Design review of a nanobody against a bacterial DUF1292 domain-containing protein

The starting design was a 116-residue nanobody (VHH), modelled against strands, loops and a helix of a bacterial DUF1292 domain-containing protein. All structures, and all verdicts on how a substitution affected binding, came from computation rather than measurement.

Target sequence: MAKKSKEQSFALCIENKECEDLEKRKIYRVLPDDEATQEGYLRIVDDSGEDYLYPESYFVLVELPREAQDALQIAS

Starting design: QLQLVESGGGLVQAGGSLRLSCTASGSAFLMGWFRQGPGKEREFVAVIVVSNDRTYYVDSVKGRFTISRDNAKNTLYLQMNSLKSEDTAVYYCAALTPEDSSFDYWGKGTRVTVSS

Folding the sequences together gives this model.
């Protein structure tokens, strides 16, 4: 098992057509899901606190330092 | 609380260049540029991560626009090259602070008009 230690991916929402659960200009946590990524989707923790697949084109992936993830208020 | 003031907009011919500036009164976690063209919704242009200066762009501006920061002046820049008529918009500086998960702080915008 490799420990992820340095940076983590977050998703900045830039599009929400037909996905009223998403807010544009909001940042969300991304969960690892290689199969979804291969098919053009990201696994996103939305405001409900549950994870769903959304088109990757709806987001800009940003890599944030580890310290930043504790400071962000992301939906619980 | 956080105040953002843009400057640098104007009229420019297609193919030309323009540099936008935005001064901030405080700290942010992410800073970025958004724009709103005539009859369109506000759209993402570029964002920079303040802690490490990593940058991200919408595909339509990659290779033409460069976002950057001067940390000492607390100033955000957008260098726009090879401008096209579709770049005509009001450009907004925006910031996301650690207390929020969204861009909640906005400037009043600076207008860019690209003539053909």
């Amino acid at each position: 098992m490799a420990k992820k230690s340095k940076e983590q991916s977050f998703a900045l929402c830039i599009e929400n057509k037909e996905c009223e659960d998403l807010e544009k200009r909001k940042i969300y946590r991304v969960l690892p899901d290689d199969e979804a990524t291969q098919e053009g989707y990201l696994r996103i923790v939305d405001d409900s606190g549950e994870d769903y697949l959304y088109p990757e084109s709806y987001f800009v992936l940003v890599e944030l330092p580890r310290e930043a993830q504790d400071a962000l208020q992301i939906a619980s | 609380q956080l105040q953002l003031v843009e400057s640098g907009g104007g009229l420019v011919q297609a193919g030309g260049s323009l540099r936008l500036s935005c001064t901030a009164s405080g700290s942010a976690f992410l800073m970025g540029w958004f724009r709103q063209g005539p009859g369109k919704e506000r759209e993402f242009v570029a964002v920079i991560v303040v802690s490490n200066d990593r940058t991200y762009y919408v595909d339509s501006v990659k290779g033409r626009f460069t976002i950057s920061r001067d940390n000492a002046k607390n100033t955000l820049y957008l260098q726009m090259n090879s401008l096209k008529s579709e770049d005509t918009a009001v450009y907004y500086c925006a910031a996301l602070t650690p207390e929020d998960s969204s861009f909640d702080y906005w400037g009043k915008g600076t207008r860019v008009t690209v003539s053909s």

Numbering is sequential along each chain and follows no antibody scheme. In the binder's framework, Phe44 rested on target Leu12, Ile14 and Val60, and Tyr56 lay along target residues 60–63. Binder Phe34, Phe103 and Trp106 surrounded target Arg25, while binder Glu41 and Arg54 formed salt bridges with target Lys24 and Glu7, respectively. Of the binding loops, CDR1 met the helix, CDR2 touched target Leu64, and CDR3 made backbone hydrogen bonds with target Arg25 and Ile27. Each variant was compared with the reference, the best design up to that point.

1. F29L replaced a CDR1 phenylalanine that lay against target Leu64, Ala68 and Leu72. The substitution was expected to enhance affinity, and the variant became the reference. Leucine kept Ala68 and Leu72 but released Leu64, and binder Asn52 reached target Pro65. A smaller hydrophobic side chain may have fitted the helix more comfortably.

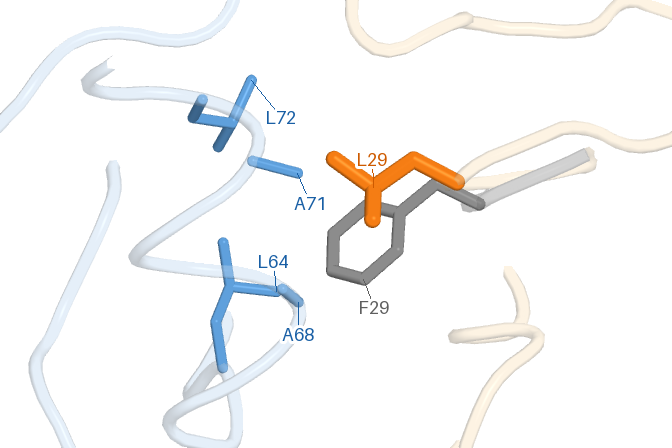
F29L is shown beside target Leu64, Ala68, Ala71 and Leu72, with the old side chain gray, the new one orange and target residues blue. These views use one predicted model apiece and draw its polar contacts as dashes; a bond that most other predictions lack is treated as absent in the text.

2. L29R exchanged that leucine, in contact with target Ala68 and Leu72, for arginine. Predicted affinity fell, so Leu29 stayed. Arginine retained only Leu72, and its charge probably suited this nonpolar patch poorly.

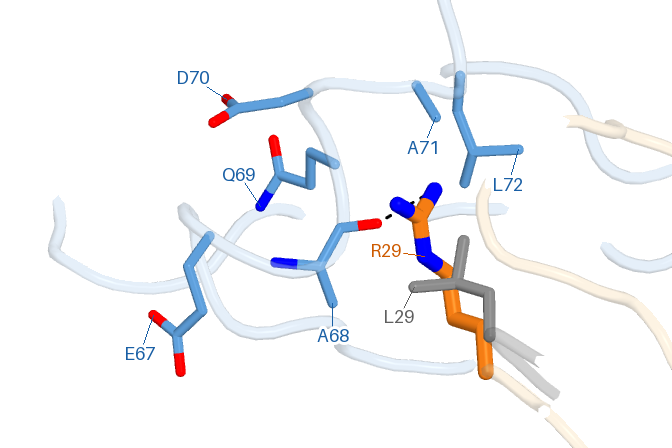
L29R is shown with target residues Glu67 through Leu72.

3. L96K put lysine in place of a CDR3 leucine resting on target Ile27. This was expected to reduce affinity greatly, and Leu96 was retained. The variant could not be placed reliably on the target, so its contacts were unknown. The cost of burying a charge against isoleucine is a plausible cause.

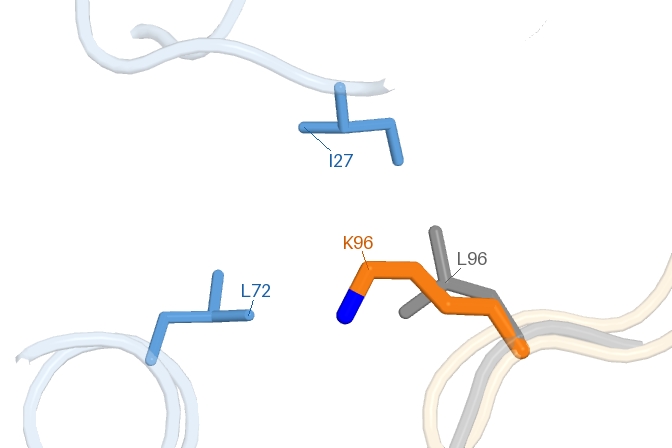
L96K is shown with target Ile27 and Leu72.

4. T97N and S101N altered CDR3, where Thr97 had no consistent target contact and Ser101 shared a backbone hydrogen bond with target Ile27. Together they were expected to enhance affinity, and both entered the reference. Asn97 also found no steady partner. Asn101 kept the bond, added another to the backbone of target Gln73, and leaned on Gln73 and Ile74. Binder Arg42 gained a backbone hydrogen bond to target Arg25. The added bonds may have helped, but neither substitution was tested alone.

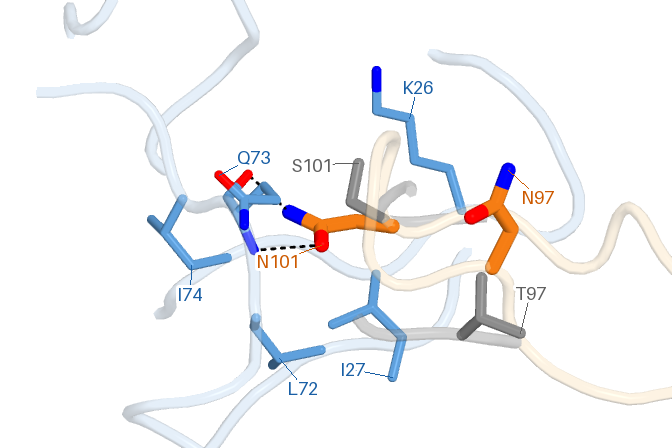
S101N and T97N are shown with target Lys26, Ile27, Leu72, Gln73 and Ile74.

5. V47Y and N101W changed a valine that grazed target Val62 and the asparagine contacting target Ile27, Gln73 and Ile74. A reduction in affinity was expected, and neither was kept. Tyr47 engaged target residues 60–62, and Trp101 spread over target Phe10, Ile27, Leu72 and Ile74. However, binder Tyr56 lost target Leu61 and Val62, and the salt bridge to target Glu7 disappeared. The large rings may have disturbed existing interactions.

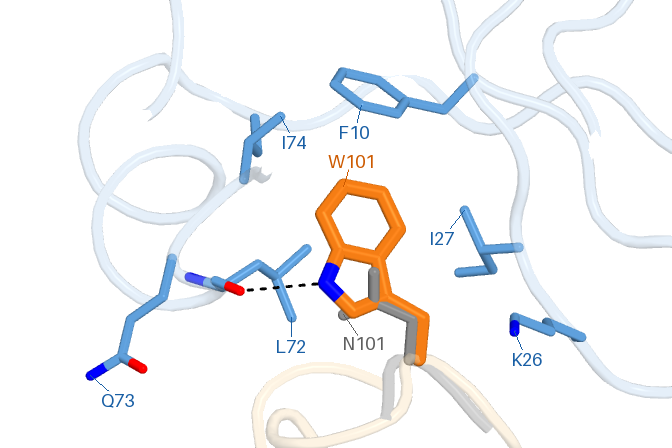
N101W is shown with target Phe10, Ile27, Leu72, Gln73 and Ile74.

6. L30F and N101H replaced a CDR1 leucine touching target Ile27 and, again, the asparagine beside target Gln73 and Ile74. The pair was expected to reduce affinity and was dropped. Phe30 added target Val62 and Leu64, while His101 bonded to the backbone of target Leu72 instead of Gln73. Binder Arg42 lost its bond to target Arg25. The extra bulk perhaps strained the fit.

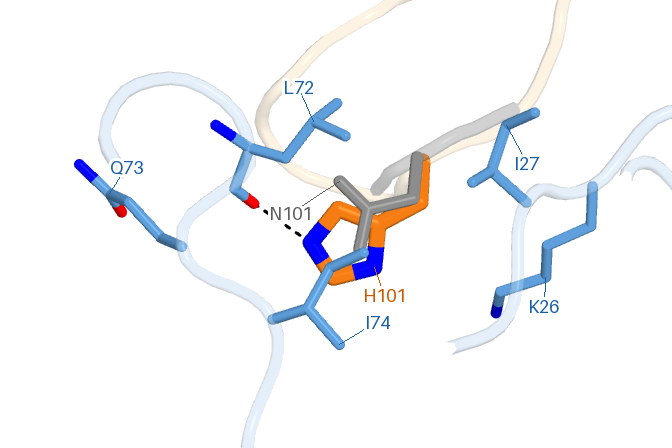
N101H is shown with target Ile27, Leu72, Gln73 and Ile74.

7. V47E and N101V revisited the valine near target Val62 and the asparagine bonded to target Ile27 and Gln73. Expected affinity dropped sharply, leaving the reference unchanged. The binder shifted on the target, with Glu47 against target Val62 and Val101 against target Ile27, Leu64 and Leu72. Binder Arg42 lost its bond to target Arg25, and their positive charges lay close. That repulsion and an acid on a nonpolar surface could both have contributed.

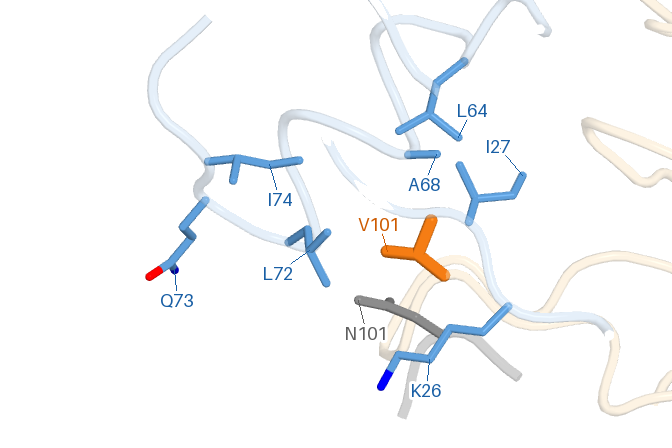
N101V is shown with target Ile27, Leu64, Leu72, Gln73 and Ile74.

8. P98L replaced a CDR3 proline that only brushed target Ala71, Leu72 and Gln73. It was expected to preserve affinity, and Pro98 remained. Leucine settled on Ala71 and Leu72, but binder Leu29 lost Ala71 and binder Asn101 lost its packing against Gln73. Gains and losses apparently cancelled.

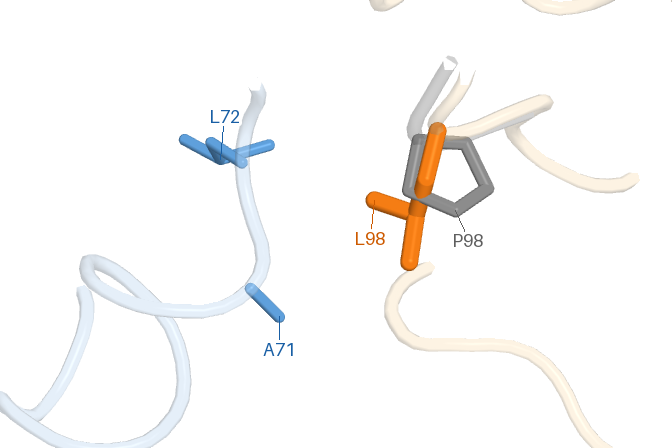
P98L is shown with target Ala71 and Leu72.

9. L30A shortened the CDR1 leucine lying on target Ile27. The variant was expected to have reduced affinity and was set aside. Alanine made no lasting target contact, and the hydrogen bonds from binder Arg42 to target Arg25 and binder Asn101 to target Gln73 were lost. Leucine probably filled space that alanine could not.

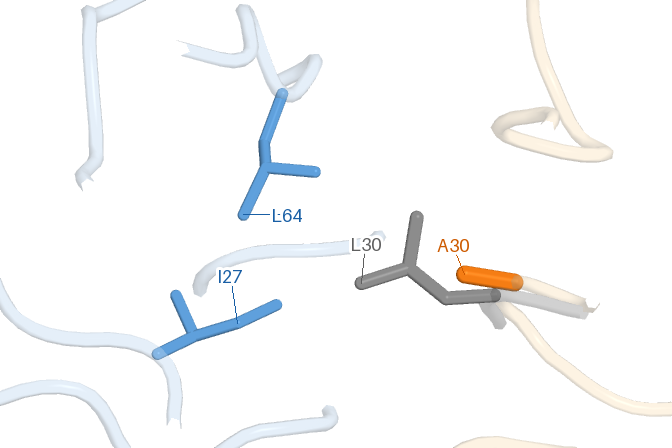
L30A is shown with target Ile27 and Leu64.

10. S51G removed a CDR2 side chain at the fringe of target Pro65 and Glu67. Enhanced affinity was expected, making this the new reference. Glycine merely skimmed Pro65, but binder Asn52 bonded to the backbone of target Glu63, and binder Arg54 left target Glu7 to lie against Glu63. Glycine's backbone freedom may have let the loop resettle.

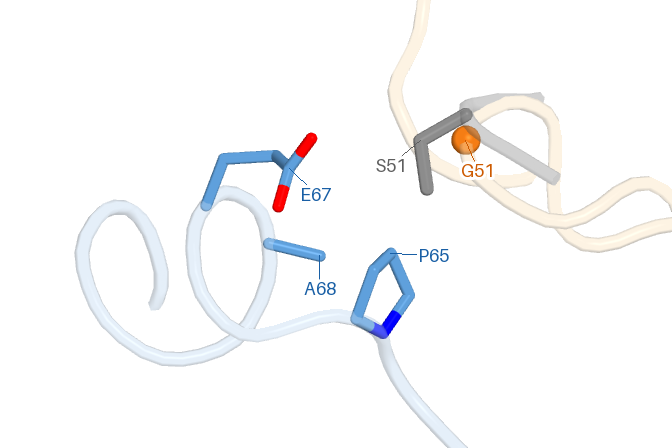
S51G is shown with target Pro65, Glu67 and Ala68.

11. P98Q and F103K changed the proline lightly touching target Ala71 and Leu72, and a phenylalanine that covered target Leu12 and Arg25 and bonded to the latter's backbone. They were expected to reduce affinity and were not carried forward. Neither new residue held a target contact, and binder Leu96 and Asn101 both lost target Ile27. Removing an aromatic anchor may have loosened CDR3, though the two effects were not separated.

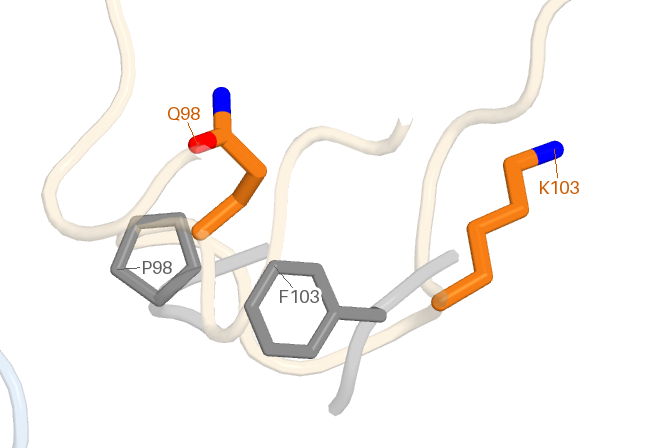
P98Q and F103K are shown with the old binder laid onto the new pose.

12. N101M replaced an asparagine that, in this reference, touched target Leu72 and paired with the backbone of target Ile27. Affinity was expected to decline, so the reference stood. Methionine kept both interactions and added packing on Ile27, while binder Val49 lost target Pro65. The contacts did not clearly explain the result.

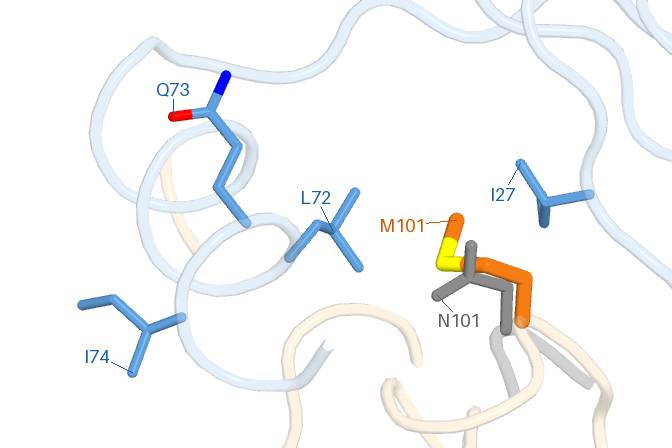
N101M is shown with target Ile27, Leu72, Gln73 and Ile74.

13. V49I and E99I changed a CDR2 valine seated on target Leu64 and Pro65 and a CDR3 glutamate with no regular target partner. Little change in affinity was expected, and neither was adopted. Ile49 met the same residues and Ile99 stayed unengaged, suggesting that neither added much.

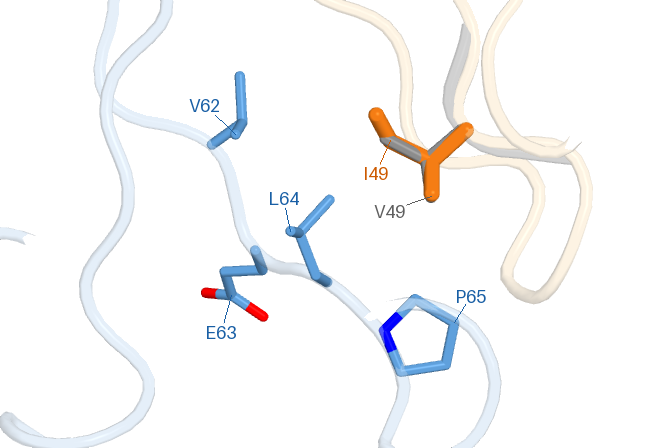
V49I is shown with target Val62, Glu63, Leu64 and Pro65.

14. L96I swapped the leucine on target Ile27 for its isomer. This was expected to leave affinity about the same, and Leu96 stayed. Isoleucine held Ile27 and also reached target Leu72. Given the lysine result, hydrophobicity seemed to matter more here than exact shape.

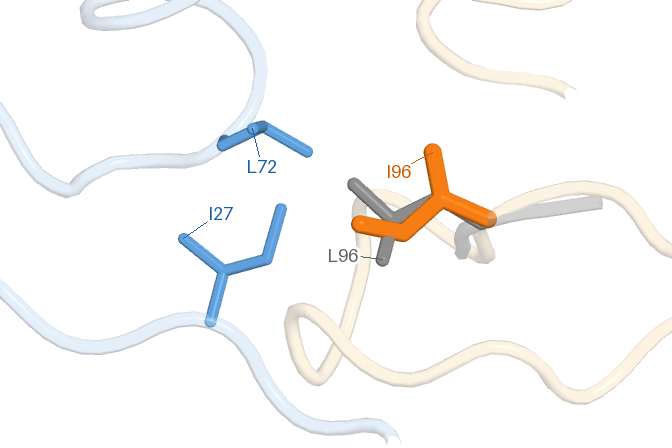
L96I is shown with target Ile27 and Leu72.

15. D100T and N101G replaced an aspartate in marginal contact with target Lys26 and the asparagine meeting target Ile27 and Leu72. The combination was expected to enhance affinity and became the reference. Thr100 only grazed target Lys26 and Ile74. Gly101 gave up Leu72 but kept the backbone bond to Ile27, and binder Pro98 closed onto target Ala71. The loop may have seated more easily, although neither substitution could be credited alone.

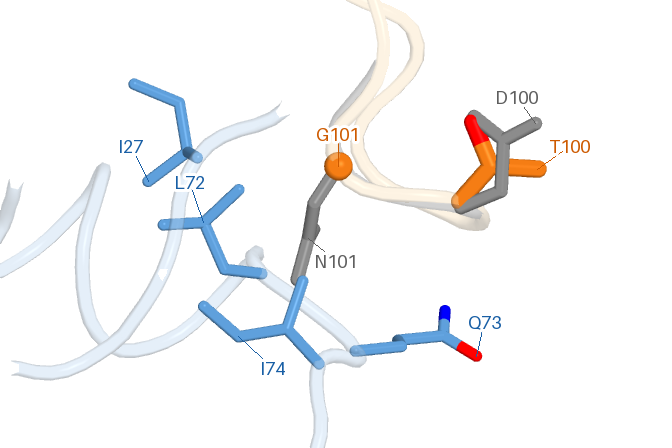
N101G and D100T are shown with target Ile27, Leu72, Gln73 and Ile74.

16. R54N replaced the CDR2 arginine that lay against target Glu63 and formed a salt bridge with it. Expected affinity was essentially unchanged, and Arg54 was kept. Asparagine hydrogen-bonded to Glu63, while binder Pro98 lost target Ala71. A neutral polar partner apparently served about as well as a charged one.

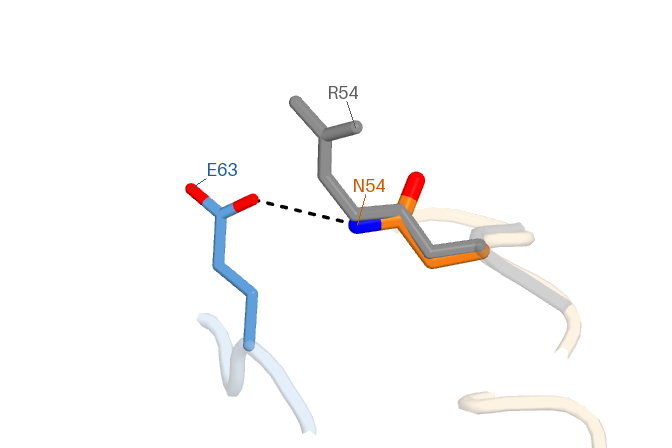
R54N is shown with target Glu63.

Variant 15 was the best overall, with predicted affinity far above that of the starting design. Relative to the start, it carried F29L, S51G, T97N, D100T and S101G.

Final design: QLQLVESGGGLVQAGGSLRLSCTASGSALLMGWFRQGPGKEREFVAVIVVGNDRTYYVDSVKGRFTISRDNAKNTLYLQMNSLKSEDTAVYYCAALNPETGSFDYWGKGTRVTVSS

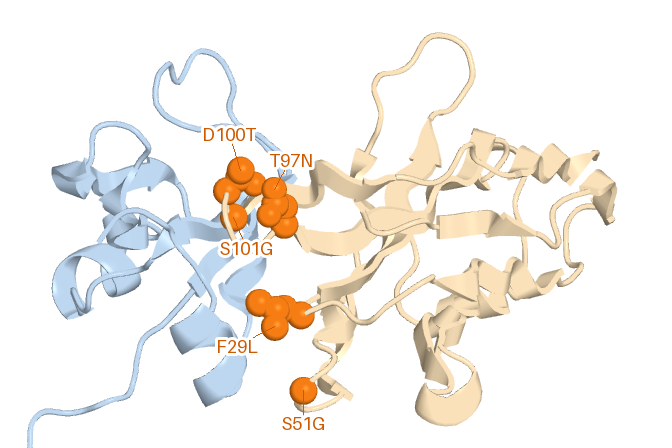
The final complex is shown with the target pale blue, the binder pale orange and the side chains that differ from the start as orange spheres.

For this target, the predictions favored a largely hydrophobic interface supported by backbone hydrogen bonds. Binder Phe44 and Tyr56 covered the strands, Phe34, Phe103 and Trp106 enclosed target Arg25, and binder Glu41 paired with target Lys24. Of these binder residues only Phe103 was varied, and never alone. Medium-sized aliphatic side chains suited binder positions 29, 30, 49 and 96, facing target Ile27, Leu64, Pro65 and the helix. Either arginine or asparagine served at binder position 54, opposite target Glu63.

The predictions also favored glycine at binder position 51 and, alongside Thr100, at 101, with the backbones of binder residues 101 and 103 bonded to target Ile27 and Arg25. They disfavored positive charge at binder positions 29 and 96 and truncation at 30. Paired substitutions also cautioned against charge at 47 and 103. Every variant with an aromatic or hydrophobic side chain at 101 had lower predicted affinity despite making new contacts, so added packing alone was a poor guide.